The target was a helix-turn-helix protein from Curtobacterium.

Target sequence: MSASTGELAAVGIDVGAQKPAVARALVCIEARYRGRLTEPEIAAASGYSKRGLQEAFQRDLGIPPSAVVRLLRLHRARTMILANPYQPVGTAAAASGIPHFGRFSGYYRAQYGETPSDTAHAARARLPV

Starting nanobody, numbered sequentially along its chain: QVQLQESGGGLVQAGGSLRLSCTTSGFTFRFLPTSWFRQAPGEEREFVGAIYWTNGRTDYADSVKGRFTISRDNAKNTFYLQMNSLKTEDTAVYYCARGFDVYNQREIGVWGQGTQVTVSS

All structures and binding outcomes described here were predicted by computation, not measured.

The first round made the swap T54Q in the binder's CDR2, where threonine rested against target Tyr112. The predicted call was no difference, and the starting design remained the running best. Glutamine lay against the same tyrosine, so its extra length apparently added little.

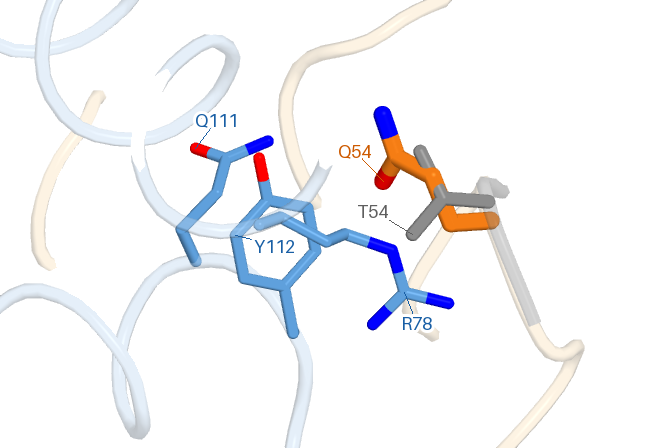
T54Q, with the old side chain in gray, the new one in orange, and target Arg78, Gln111 and Tyr112 in blue. Throughout, dashed lines are the polar contacts of just the one model drawn; a bond that most other predictions lack is treated as absent in the text.

F31A removed a CDR1 ring that touched target Ala10 and Val11, at a position whose backbone hydrogen-bonded to target Gln111. Carrying F31A, the binder improved in predicted binding and became the running best. Alanine gave up the packing but kept the hydrogen bond, suggesting that the backbone made the useful contact and the ring cost more than it contributed.

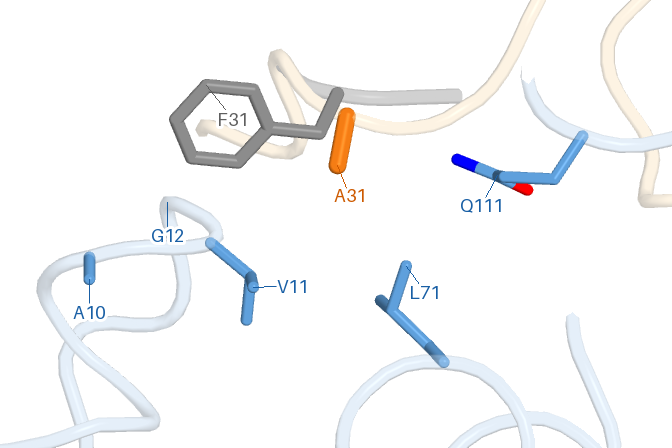
F31A beside target Ala10, Val11 and Gln111.

In CDR3, F100I replaced a phenylalanine lying against target Arg70, Leu74 and Tyr107. The swap seemed to enhance modelled affinity and was kept. Isoleucine still met Arg70 but otherwise packed against target Ala67 and Leu71. A compact, branched side chain probably fitted this helical surface better than a flat ring.

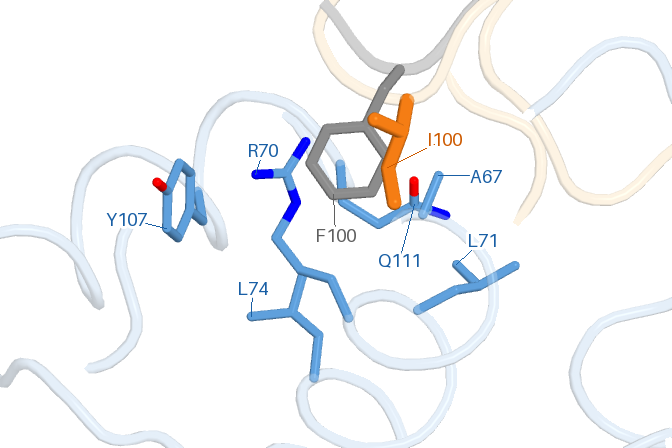
F100I among target Ala67, Arg70, Leu71, Leu74 and Tyr107.

Y103R changed a CDR3 tyrosine that hydrogen-bonded to target Arg109 and leaned on both it and Ala110. The variant was predicted to bind about as strongly as the running best and was not adopted. Arginine lost those contacts and brought a positive charge near Arg109. The contacts did not explain why this was tolerated.

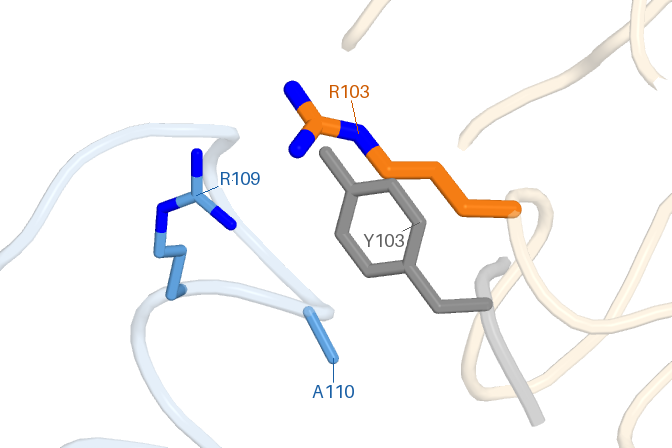
Y103R beside target Arg109 and Ala110.

D59Y replaced the CDR2 aspartate that formed a salt bridge with target Arg109. The complex was predicted to be far looser than with the running best, and the swap was dropped. No reliable bound arrangement emerged. Loss of the charge pair, the bulk of tyrosine, or both could have been responsible.

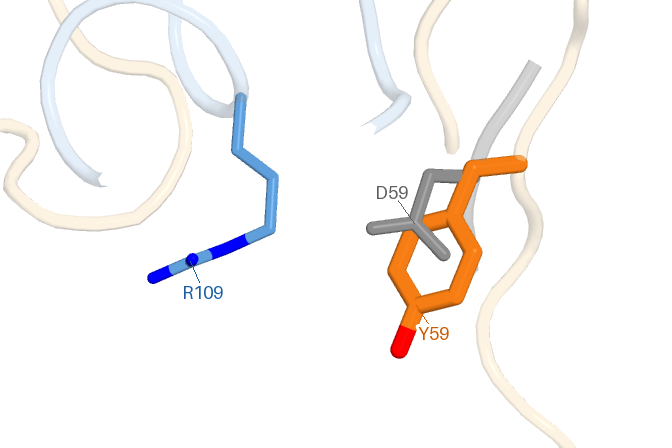
D59Y with target Arg109.

P33Y altered a CDR1 proline that only grazed target Ala110 and Gln111. Computed affinity showed a steep decline from the running best, so proline stayed. The variant could not be placed on the target with confidence. There may have been no room for tyrosine, or the loop may have needed proline's rigidity.

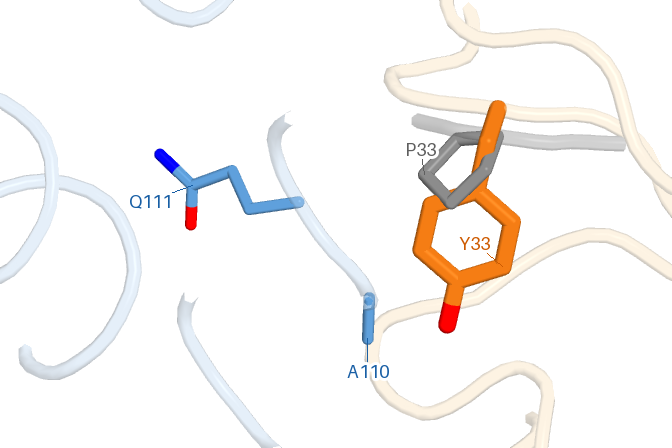
P33Y with target Ala110 and Gln111.

F29Q exchanged a CDR1 phenylalanine that sat against target Gly12, Ile13, Leu61, Ile63 and Leu71. The prediction came out worse, and the swap was set aside. Gln29 made only a backbone-to-backbone hydrogen bond with Gly12. Its polar amide was presumably a poor partner for this hydrophobic patch.

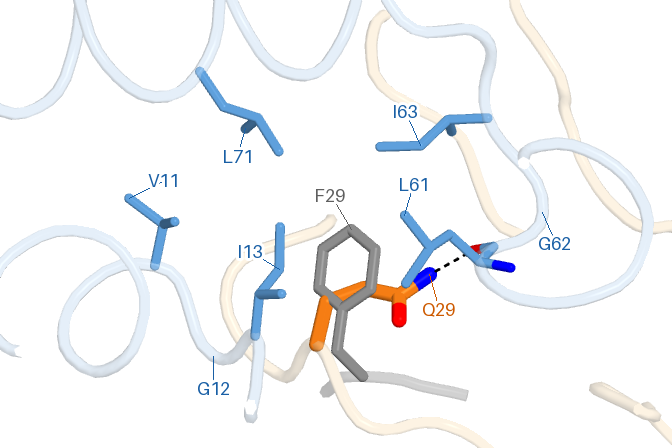
F29Q among target Gly12, Ile13, Leu61, Ile63 and Leu71.

R57K changed a CDR2 arginine that lay along target Gly113 and Glu114 and paired with the glutamate's charge. With lysine, the binder was essentially unchanged in predicted binding, and arginine was retained. The salt bridge survived while the packing went, suggesting that positive charge mattered more here than shape.

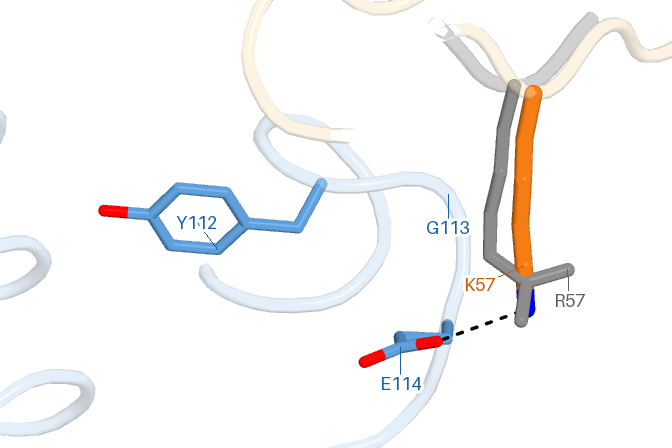
R57K beside target Gly113 and Glu114.

Y52P replaced a CDR2 tyrosine that covered target Gln111, Tyr112 and Gly113. The swap appeared to diminish computed affinity and was not kept. Proline reached Tyr112 and Gly113 but not Gln111. Nearby, binder Trp53 and Thr54 gained hydrogen bonds to the target backbone, while binder Asn55 lost its own. These rearrangements apparently did not make up for the missing ring.

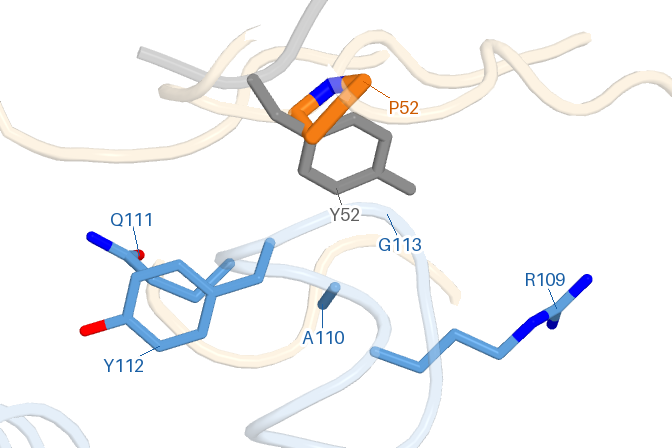
Y52P against target Gln111, Tyr112 and Gly113.

V110L lengthened a CDR3 side chain that rested on target Gly62. This variant was expected to bind about as well as the running best, which stayed in place. Leucine only brushed the glycine, so close packing there probably counted for little.

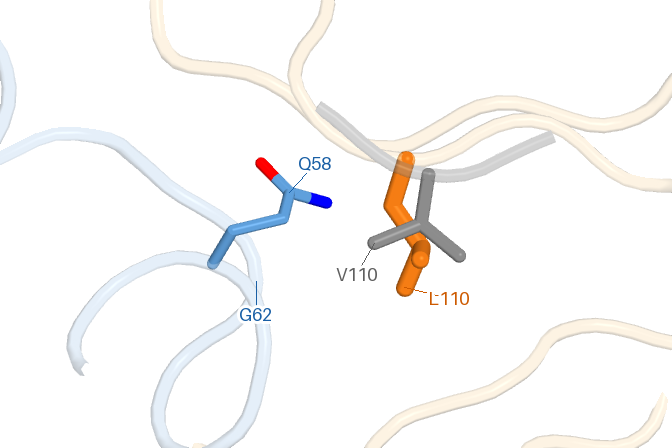
V110L near target Gln58 and Gly62.

Y52F took the hydroxyl off the binder tyrosine spanning target Gln111, Tyr112 and Gly113. The modelled complex was likely tighter, and this variant became the running best. Phenylalanine kept the same partners, although binder Tyr103 lost its hydrogen bond to target Arg109. The contacts did not account for the gain; possibly the hydroxyl had been costly to remove from water.

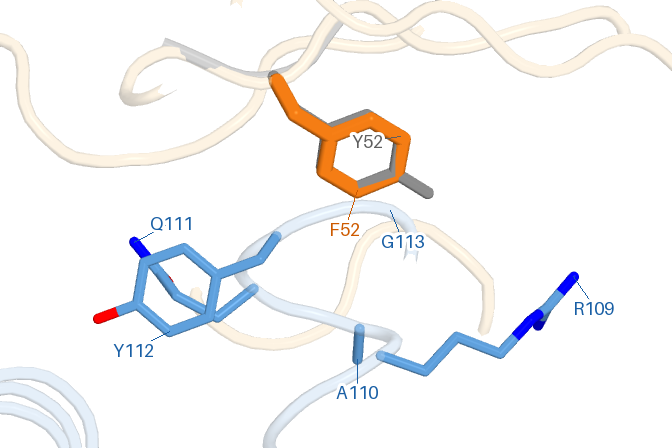
Y52F against target Gln111, Tyr112 and Gly113.

D101N neutralized a CDR3 aspartate that touched target Ala110. Predicted affinity showed no real departure from the running best, and aspartate stayed. Asparagine, nearly identical in shape, made the same contact, which suggested that the negative charge was dispensable.

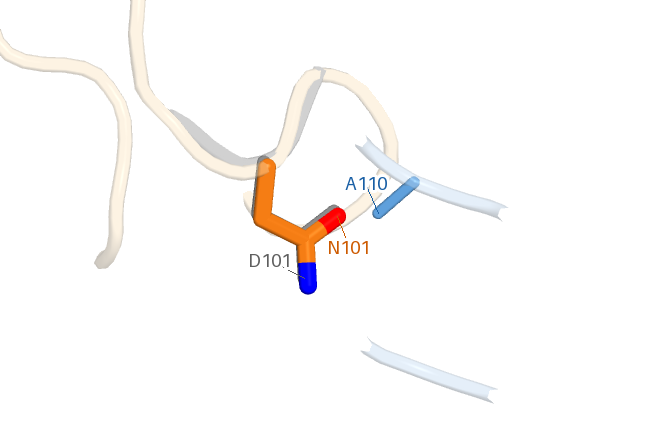
D101N beside target Ala110.

L32F enlarged a CDR1 leucine in contact with target Ile63. The computed call was worse, and leucine was retained. Phenylalanine reached target Leu71 as well as Ile63, and binder Arg98 gained a hydrogen bond to the backbone of target Leu61. However, binder Thr28, Ile100 and Tyr103 lost contacts with target Gln18, Arg70 and Ala110, respectively. The larger ring may have shifted the loops out of place.

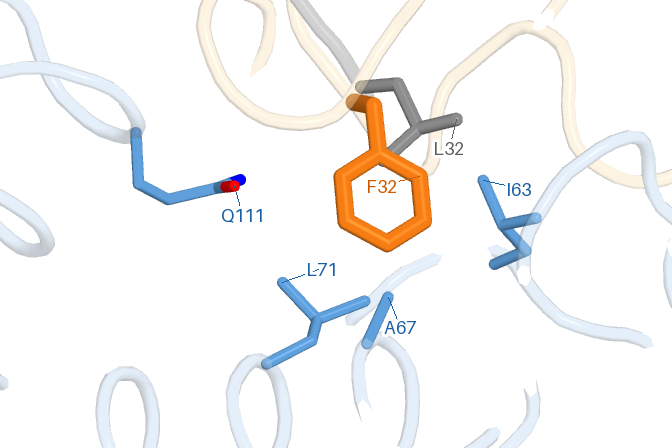
L32F near target Ile63, Ala67 and Leu71.

D101M put methionine in place of the binder aspartate next to target Ala110. Carrying it, the binder was severely impaired in predicted binding, and the running best stood. The model offered no trustworthy placement from which to read contacts. Since asparagine had been tolerated, methionine's length or nonpolar character was a likelier cause than the lost charge.

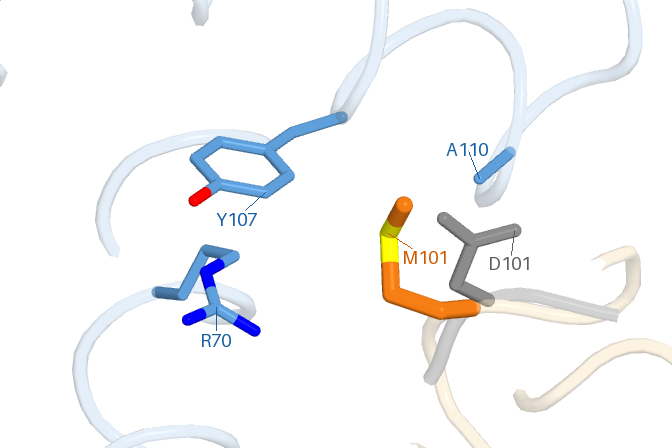
D101M with target Arg70, Tyr107 and Ala110.

F29W enlarged the CDR1 ring, which by then touched target Gly12, Ile13, Leu61 and Ile63. The swap seemed to lower modelled affinity and was dropped. Tryptophan picked up target Leu71 but lost Leu61. Hydrophobicity alone was apparently not enough, and the broad indole may have fitted the patch awkwardly.

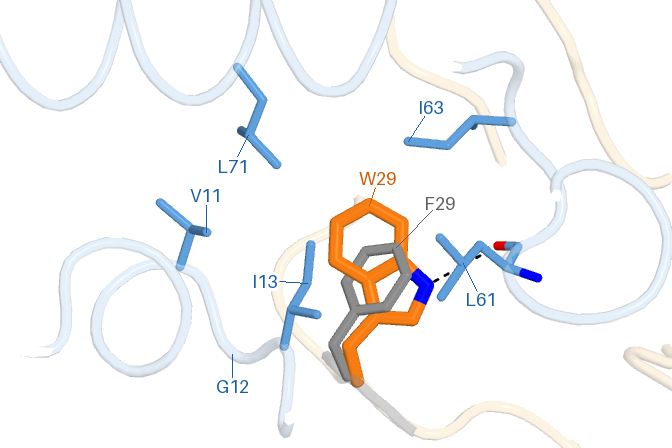
F29W among target Ile13, Leu61, Ile63 and Leu71.

D101S shortened the binder side chain resting on target Ala110. The variant was predicted to bind less strongly than the running best and was not carried forward. Serine scarcely reached the alanine. Together with the asparagine and methionine rounds, this pointed to a preference for a polar residue of aspartate's size.

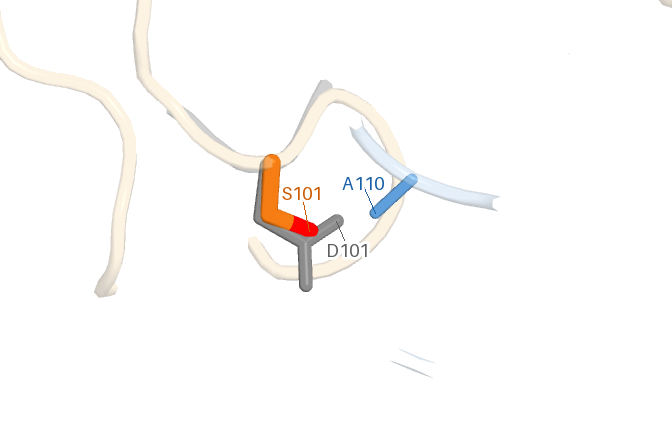
D101S beside target Ala110.

F29V put a small, branched side chain in place of the binder ring lying on target Gly12, Ile13, Leu61 and Ile63. The complex was predicted to be tighter than with the running best, and the swap was kept. Valine touched only Ile13 and Leu61, but binder Ala31 gained a backbone hydrogen bond with target Val11, and binder Val2 met target Gly62. A smaller hydrophobic residue may have let CDR1 settle more comfortably against the target.

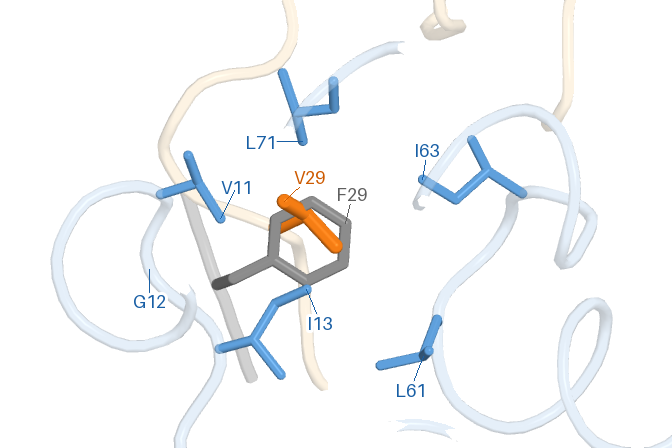
F29V among target Val11, Gly12, Ile13, Leu61 and Ile63.

The best design of the series carried F29V+F31A+Y52F+F100I and ranked far above the start in predicted binding, with a confidently modelled interface.

Final sequence: QVQLQESGGGLVQAGGSLRLSCTTSGFTVRALPTSWFRQAPGEEREFVGAIFWTNGRTDYADSVKGRFTISRDNAKNTFYLQMNSLKTEDTAVYYCARGIDVYNQREIGVWGQGTQVTVSS

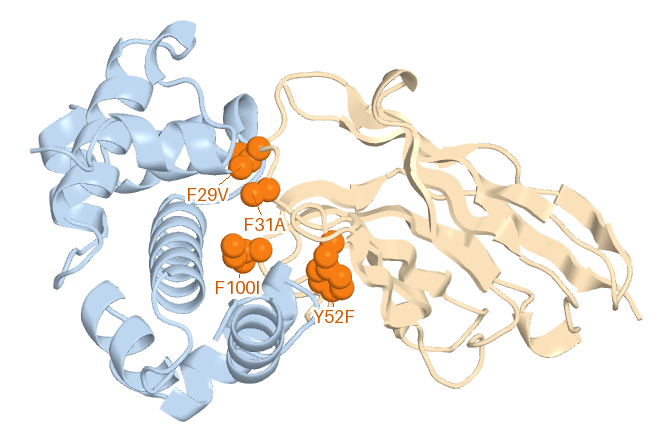
The final complex, with the target in pale blue, the binder in pale orange, and side chains that differ from the start as orange spheres.

Against this target, the predictions favored compact hydrophobic side chains on the nonpolar surface: binder Val29 on target Ile13 and Leu61, binder Leu32 on target Ile63, and binder Ile100 on target Ala67, Arg70 and Leu71. They also favored alanine at binder position 31, whose backbone bonded to target Val11 and Gln111. Aromatic residues ranked lower at all these positions. A ring was preferred at binder position 52, where phenylalanine lay across target Gln111 to Gly113.

Among the polar contacts, the favored design paired binder Asp59 with target Arg109, and binder Arg57 with target Glu114, where lysine served about as well. Binder Glu107 also paired with target Arg70, though it was never varied. Binder position 101 suited aspartate or asparagine, while positions 54, 103 and 110 tolerated the swaps tried. The predictions argued against glutamine at binder position 29, proline at 52 and serine at 101, and most strongly against tyrosine at 33 or 59 and methionine at 101.